Substitutions in a minibinder against a DUF7723 protein

The target is a DUF7723 domain-containing protein from Prevotellaceae.

Target sequence: MKEEEIKAVAEKAMMIVCGYAFSQTEEGFIRVVYLHSPYHALVMTSEGEVTETNMDDIEISIVQKYWKRNKKLMEQAYA

Starting binder sequence: SRRLRQILARWRQLSQRLAADPEHRYDIIEELLDLAIEAQRAHGDDVQIVKVGRSWIFLVNGVRIPASN

Co-folded model of the target and the binder:
């Protein structure tokens, strides 16, 4: 990704944890992008069920952990 | 610790700059992204800098630290 693209994704993300930017798609899924090379991505349901990804199982587990742990913070901030 | 105080001070500086200087917001966001990685590297999950919406939140053991004294 280009430097400008990374910054725009970061600004628009609803949450960022340790370089992982979480955004909501128009379809109601959660799109996750790692903001450093190699810029892996993942799409999941709000419950954490992965539907599409180029991440390996270890990275998927980390992303799901971050979503689960920080979902409360996000809910409190948008409440 | 000295490392944590340095990271906290930098986060407060960047938070103030982000609010005060929208012209340079992308550069400040990049610095915040880097600082969040630095915090994770130094302290693991005990110290987190998390973006939620437009806010950059500093957490120590899950407790939110205010951006100003």
């Amino acid at each position: 990704m280009k430097e400008e693209e990374i910054k725009a994704v970061a600004e628009k993300a609803m949450m960022i944890v340790c370089g992982y930017a979480f955004s909501q798609t128009e379809e109601g899924f959660i799109r996750v992008v790692y903001l450093h090379s190699p810029y892996h991505a993942l799409v999941m349901t709000s419950e954490g069920e992965v539907t599409e990804t180029n991440m390996d199982d270890i990275e998927i587990s980390i992303v799901q952990k971050y979503w689960k742990r920080n979902k409360k913070l996000m809910e409190q901030a948008y409440a | 610790s000295r490392r944590l105080r340095q990271i906290l001070a930098r986060w407060r500086q960047l938070s103030q700059r982000l609010a005060a200087d929208p012209e340079h917001r992308y550069d400040i966001i990049e610095e915040l992204l880097d600082l969040a990685i630095e915090a994770q590297r130094a302290h693991g999950d005990d110290v987190q800098i998390v973006k939620v919406g437009r806010s950059w939140i500093f957490l120590v053991n899950g407790v939110r630290i205010p951006a100003s004294n």

Binding was never measured; all structures and effects described here come from a structure prediction model.

The first variant is Val50Tyr, in the binder's first strand, where valine lightly contacts target Met15, Ile16, Val17 and Asn70. The predicted effect is strongly negative, and the starting design remains the parent sequence. The model cannot place the variant on the target with confidence, perhaps because the phenol ring needs more room than this site offers.

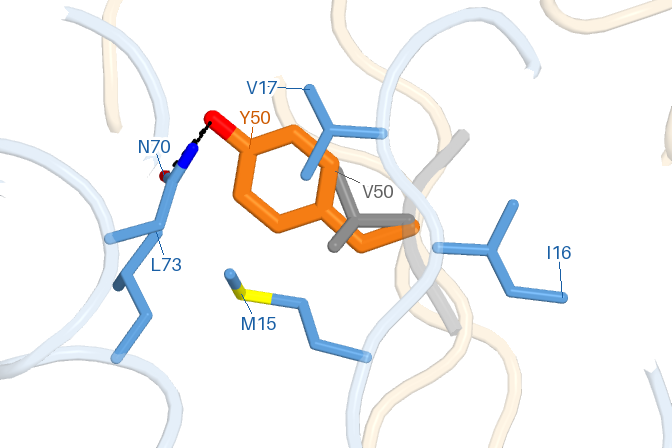
Val50Tyr beside target Met15, Ile16, Val17 and Asn70, with the old side chain in gray, the new one in orange and target residues in blue. The close-ups each come from a single predicted structure, whose polar contacts are dashed; the text goes by what most predictions agree on, which may be fewer bonds.

Arg25His/Glu30Lys/Gln40Ile alters the binder's second helix. Arg25 forms a salt bridge with target Glu11, Glu30 forms one with target Lys7 while lying near the like-charged Glu3, and Gln40 rests against target Cys18. The variant ranks worse and is set aside. His25 only grazes Glu11, Lys30 lies against Glu3 and Lys7, and Ile40 keeps the Cys18 contact. The lost salt bridges may contribute, but the three effects cannot be separated.

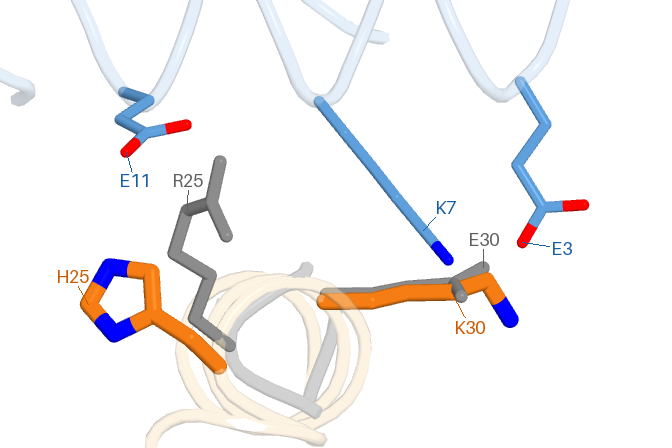
Glu30Lys and Arg25His with target Glu3, Lys7 and Glu11.

Lys51Leu replaces a first-strand lysine that hydrogen bonds to the backbone of target Ala10, Glu11 and Ala13. It also lies against target Glu11 and Ile16, and pairs with Ile16 backbone to backbone. The result is a large predicted loss, with no reliable placement of the binder. Leucine has no amino group to donate hydrogen bonds to backbone carbonyls, which probably accounts for the loss.

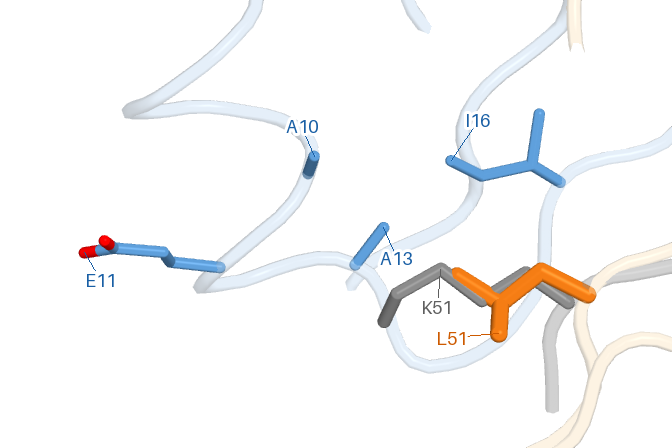
Lys51Leu with target Ala10, Glu11, Ala13 and Ile16.

Lys51Ile exchanges the same hydrogen-bonding lysine for a beta-branched residue, a type common in strands. It ranks far worse than the parent sequence, and the complex is again uncertain. Strand preference and nonpolar surface apparently cannot replace the reach and charged tip of lysine.

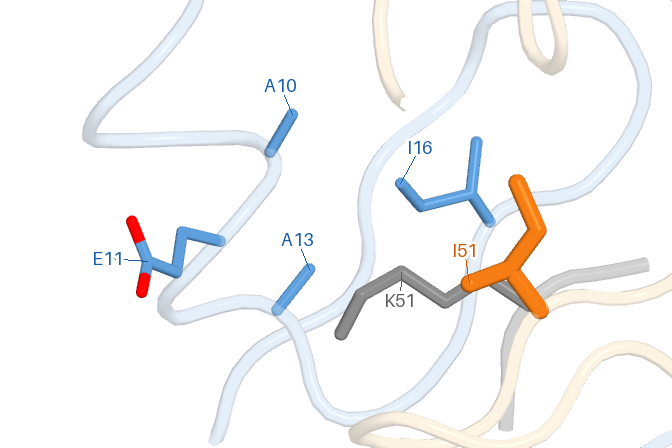
Lys51Ile with target Ala10, Glu11, Ala13 and Ile16.

Asp34Tyr/Ile37His/Leu59Ile spans two parts of the binder. In the second helix, Asp34 grazes target His36 and Ile37 sits against target Cys18; in the second strand, Leu59 meets target Leu73. The combination is predicted to be neutral and is not retained. Tyr34 has no consistent partner, while His37 and Ile59 only brush His36 and Leu73, respectively. These contacts seem to tolerate loosening in this sequence, although opposing effects could cancel.

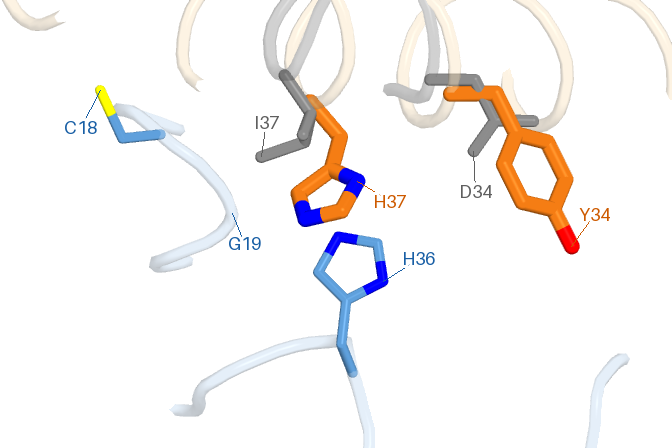
Ile37His and Asp34Tyr with target Cys18, Gly19 and His36.

Tyr26His/Asp27Ala/Asp45Tyr changes the second helix and a loop. Binder Tyr26 lies against target Lys7 and Glu11 and hydrogen bonds to the latter, Asp27 forms a salt bridge with Lys7, and loop residue Asp45 pairs with target Lys65 and Arg69. A large predicted loss follows, and the model finds no dependable binding arrangement. Disturbing several polar interactions at once is a plausible cause, but no single substitution can be blamed.

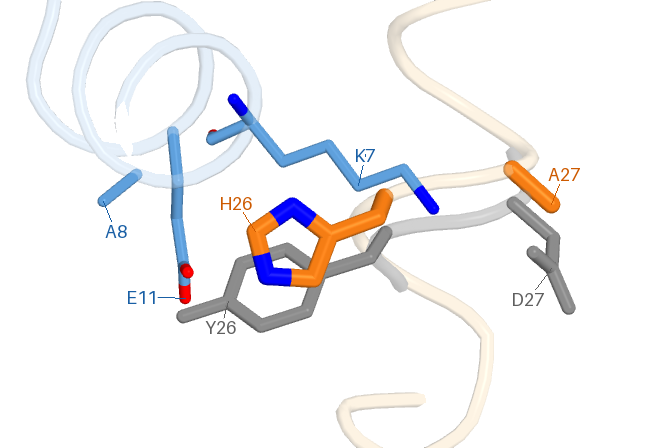
Tyr26His and Asp27Ala with target Lys7, Ala8 and Glu11.

Gly53Met adds a side chain in the loop after the binder's first strand, where the glycine backbone hydrogen bonds to target Tyr78 and to the backbone of target Met14. The substitution is predicted to be strongly deleterious. No trustworthy complex emerges. Methionine may crowd the target, or the loop may need a backbone conformation that glycine adopts more easily.

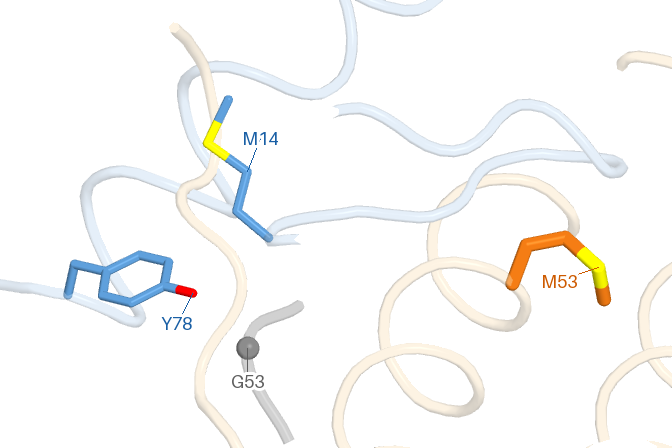
Gly53Met laid onto the pose of the parent sequence, with target Met14 and Tyr78.

Asp45Lys reverses the charge of the binder loop residue that pairs with target Lys65 and Arg69. Its predicted effect is negative. Lys45 makes no persistent contact with the target, as might be expected if the two positively charged side chains there repel it.

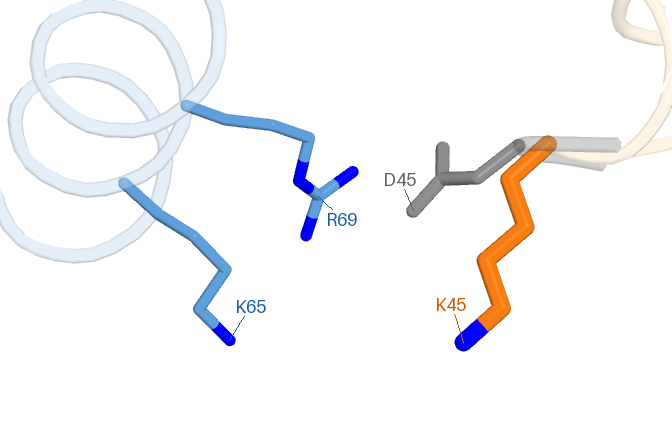
Asp45Lys with target Lys65 and Arg69.

Asp45Glu lengthens the acidic side chain facing the same target pair by one methylene group. This variant ranks about level with the parent sequence, which is kept. Glu45 forms salt bridges with both Lys65 and Arg69, whose long, flexible side chains can probably adjust to either acid.

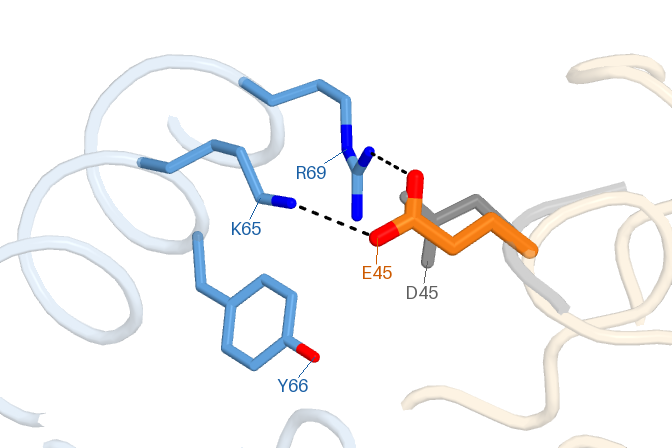
Asp45Glu with target Lys65, Tyr66 and Arg69.

Leu33Val shortens a second-helix side chain that rests against target Ile16 and Leu35. The predicted gain is large, and the variant becomes the parent sequence. Val33 keeps the Leu35 contact, binder Asp34 gains a hydrogen bond to target His36, and binder Val50 settles against target Met15. Binder Glu30, meanwhile, loses its packing and salt bridge with target Lys7. The smaller side chain may let the helix and the strand sit more comfortably on the target.

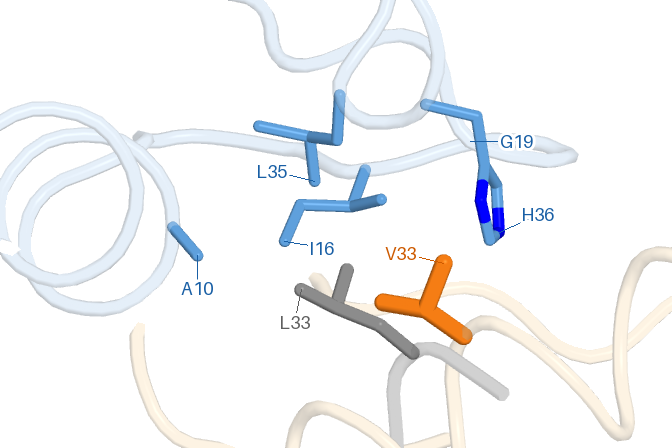
Leu33Val with target Ala10, Ile16, Gly19, Leu35 and His36.

Ala36Gly, a turn further along the helix, removes the methyl group of a residue that lightly touches target Cys18. It ranks better and is carried forward. Gly36 has no lasting target contact, but its neighbor Ile37 now packs against target Gly19. Glycine usually destabilizes a helix, so the benefit may come from a closer approach to this target loop that outweighs the cost.

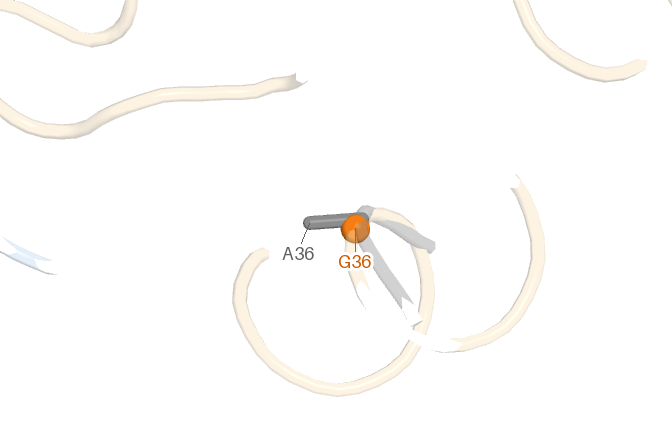
Ala36Gly, with no target residue close enough to be drawn.

Glu30Met/Ile57Val/Arg64Gln changes two binder residues that have no stable target partner in the parent sequence, helical Glu30 and loop residue Arg64, along with second-strand Ile57, which lies against target Leu73. The predicted effect is positive, and all three substitutions enter the parent sequence. Met30 packs against target Leu35 and His36, while Val57 and Gln64 only skim Leu73. Binder Tyr26 and Ile29 gain contact with target Ala10, and binder Val52 with target Met15. In exchange, Tyr26 leaves target Glu11 and binder Val33 loosens against target Ile16. A flexible nonpolar side chain at position 30 plausibly suits the surface around Leu35, though its share of the gain is not isolated.

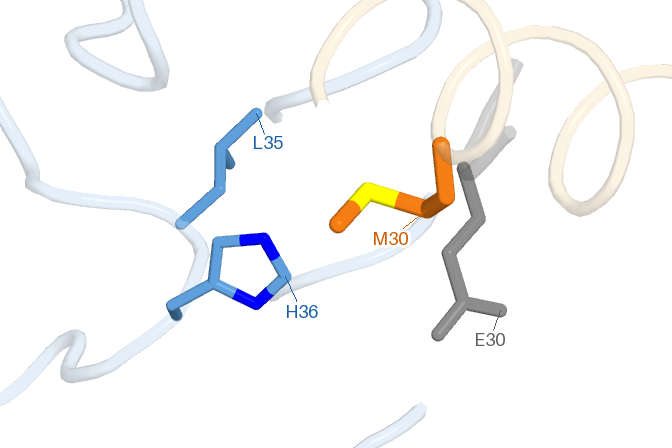
Glu30Met with target Leu35 and His36.

Asp34Leu puts a nonpolar side chain of similar shape in place of the helical aspartate that now hydrogen bonds to target His36. It is predicted to be deleterious, and aspartate stays. Leu34 only brushes His36. Elsewhere, binder Met30 and Leu59 lose their packing against target Leu35 and Leu73, respectively, although binder Asp27 regains its salt bridge with target Lys7. The missing hydrogen bond is a likely cause. That would also fit the neutral variant containing Asp34Tyr, whose parent sequence lacked this bond.

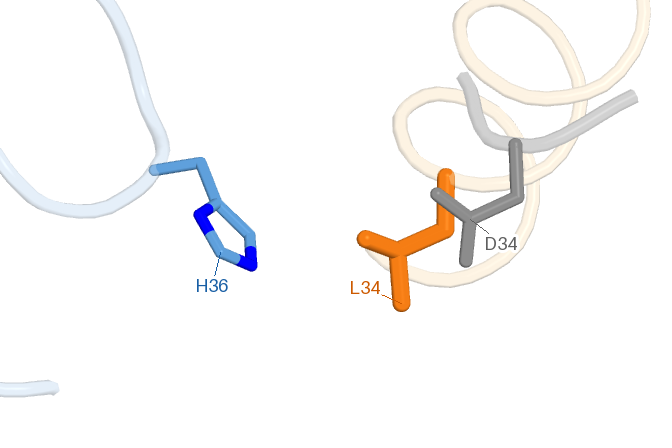
Asp34Leu with target His36.

Tyr26Phe/Asp34Leu/Gln64Met combines that substitution with two others. In the parent sequence, Tyr26 rests against target Lys7 and Ala10, Asp34 bonds to target His36, and Gln64 grazes target Leu73. The variant ranks far worse. Phe26 lies against target Glu3, Ile6 and Lys7, Leu34 again lacks the hydrogen bond, and Met64 packs against Leu73. Binder Ile29, Met30 and Val52 lose their packing against target Ala10, Leu35 and Met15, respectively. The loss exceeds that of Asp34Leu alone, suggesting that one or both additions are unfavorable here despite their new contacts.

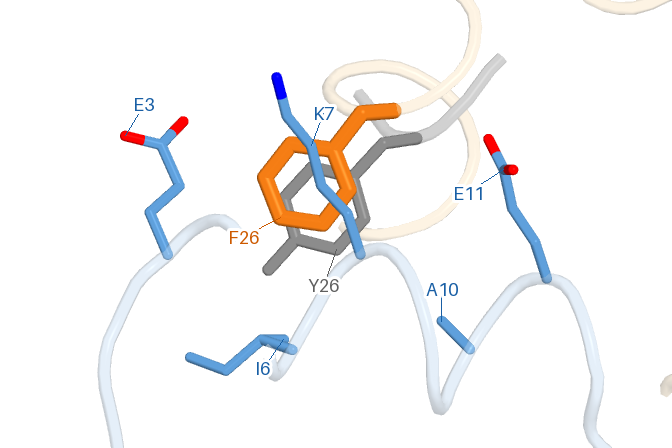
Tyr26Phe with target Glu3, Ile6, Lys7, Ala10 and Glu11.

Tyr26Arg replaces the ring lying against target Lys7 and Ala10 with a long, positively charged side chain. The predicted effect is neutral, so tyrosine is kept. Arg26 runs along target Lys7, Ala8 and Glu11 and forms a salt bridge with Glu11, while binder Asp27 pairs with Lys7. Binder Arg25, Met30 and Leu59 lose packing against target Glu11, Leu35 and Leu73, respectively, so the gains and losses may offset one another.

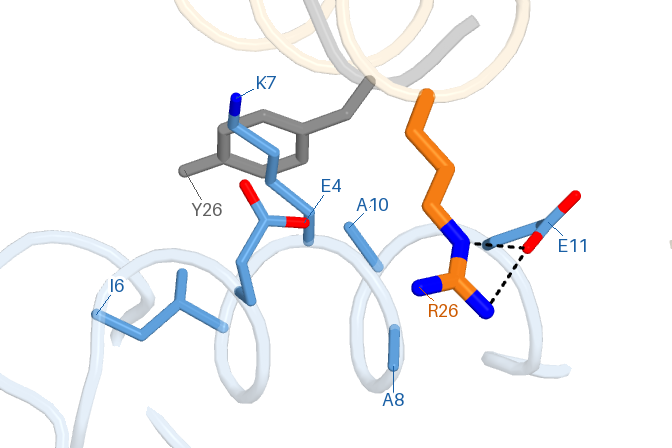
Tyr26Arg with target residues including Lys7, Ala8, Ala10 and Glu11.

Asp45Gly removes the loop side chain that forms salt bridges with target Lys65 and Arg69. The ranking is essentially unchanged, and the parent sequence stands. Gly45 makes only slight contact with Arg69, but binder Gln48 now hydrogen bonds to that residue, and binder Val33 and Val52 gain contacts with target Gly19 and Ala77, respectively. The salt bridges thus appear replaceable, at least in this sequence. The earlier loss with lysine more likely reflects an added positive charge than a missing acid.

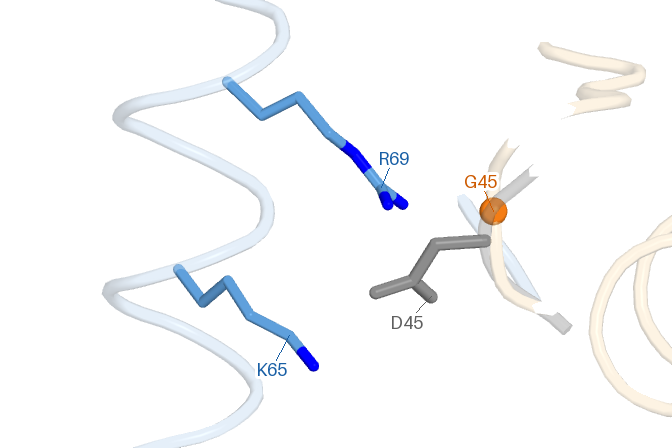
Asp45Gly with target Lys65 and Arg69.

Val33His/Val50Met/Lys51Ile alters the second helix and first strand together. Binder Val33 lightly touches target Ile16, Gly19, Leu35 and His36, Val50 sits against target Val17, and Lys51 hydrogen bonds to the backbone of target Ala13 and Ile16. The predicted effect is strongly negative, and the binder can no longer be positioned with confidence. Lys51Ile alone gave a large predicted loss in the starting design and may be sufficient here, although the added bulk at positions 33 and 50 could contribute.

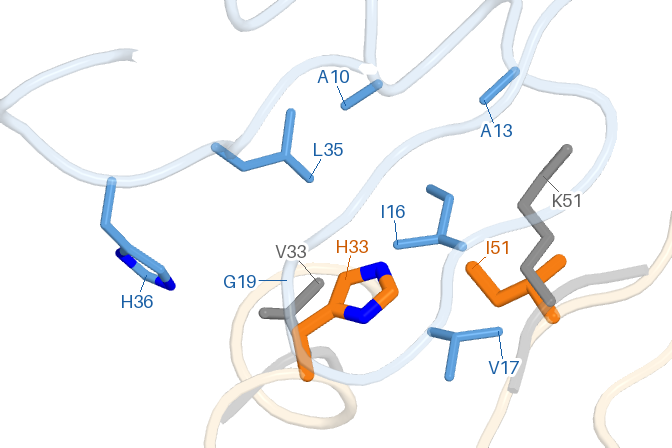
Lys51Ile and Val33His with target residues including Ala13, Ile16, Leu35 and His36.

The best design of the series is Glu30Met/Leu33Val/Ala36Gly/Ile57Val/Arg64Gln. It ranks far better than the starting design, and its interface is predicted with confidence.

Final binder sequence: SRRLRQILARWRQLSQRLAADPEHRYDIIMELVDLGIEAQRAHGDDVQIVKVGRSWVFLVNGVQIPASN

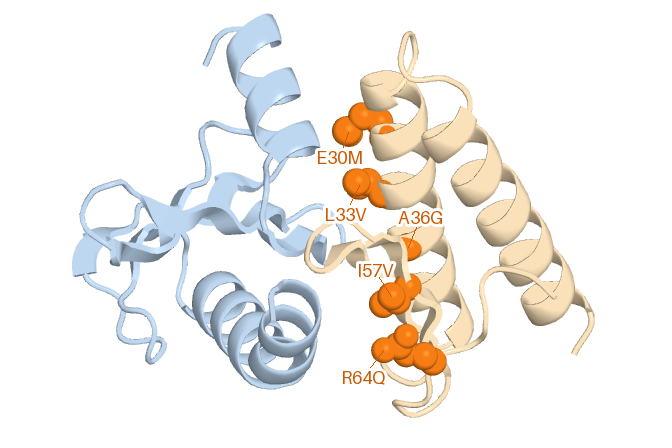
The whole final complex, with the target in pale blue, the binder in pale orange and side chains that differ from the start as orange spheres.

The predictions favor a binder whose first strand and following loop pair with the target backbone at Met14 and Ile16. This segment does best with a compact valine at position 50, a lysine at 51 that reaches the backbone of target Ala13, and glycine at 53. Tyrosine at 50, leucine or isoleucine at 51, and methionine at 53 each bring a large predicted loss. Around this core, binder Val52 covers target Met15, Leu73 and Met74, binder Trp56 meets target Ile16, and binder Leu59 meets target Leu73, although none of the three is varied alone.

Along the second helix, the predictions favor small residues facing the target loops around Cys18 and Leu35: valine rather than leucine at 33, and glycine rather than alanine at 36. They also favor aspartate over leucine at 34, where it can hydrogen bond to target His36. Methionine at 30 is supported only together with Val57 and Gln64. Binder Arg25 keeps its salt bridge with target Glu11, and position 26 accepts either tyrosine or arginine. Loop position 45 tolerates aspartate, glutamate or glycine, but a positive charge there, facing target Lys65 and Arg69, is predicted to be unfavorable.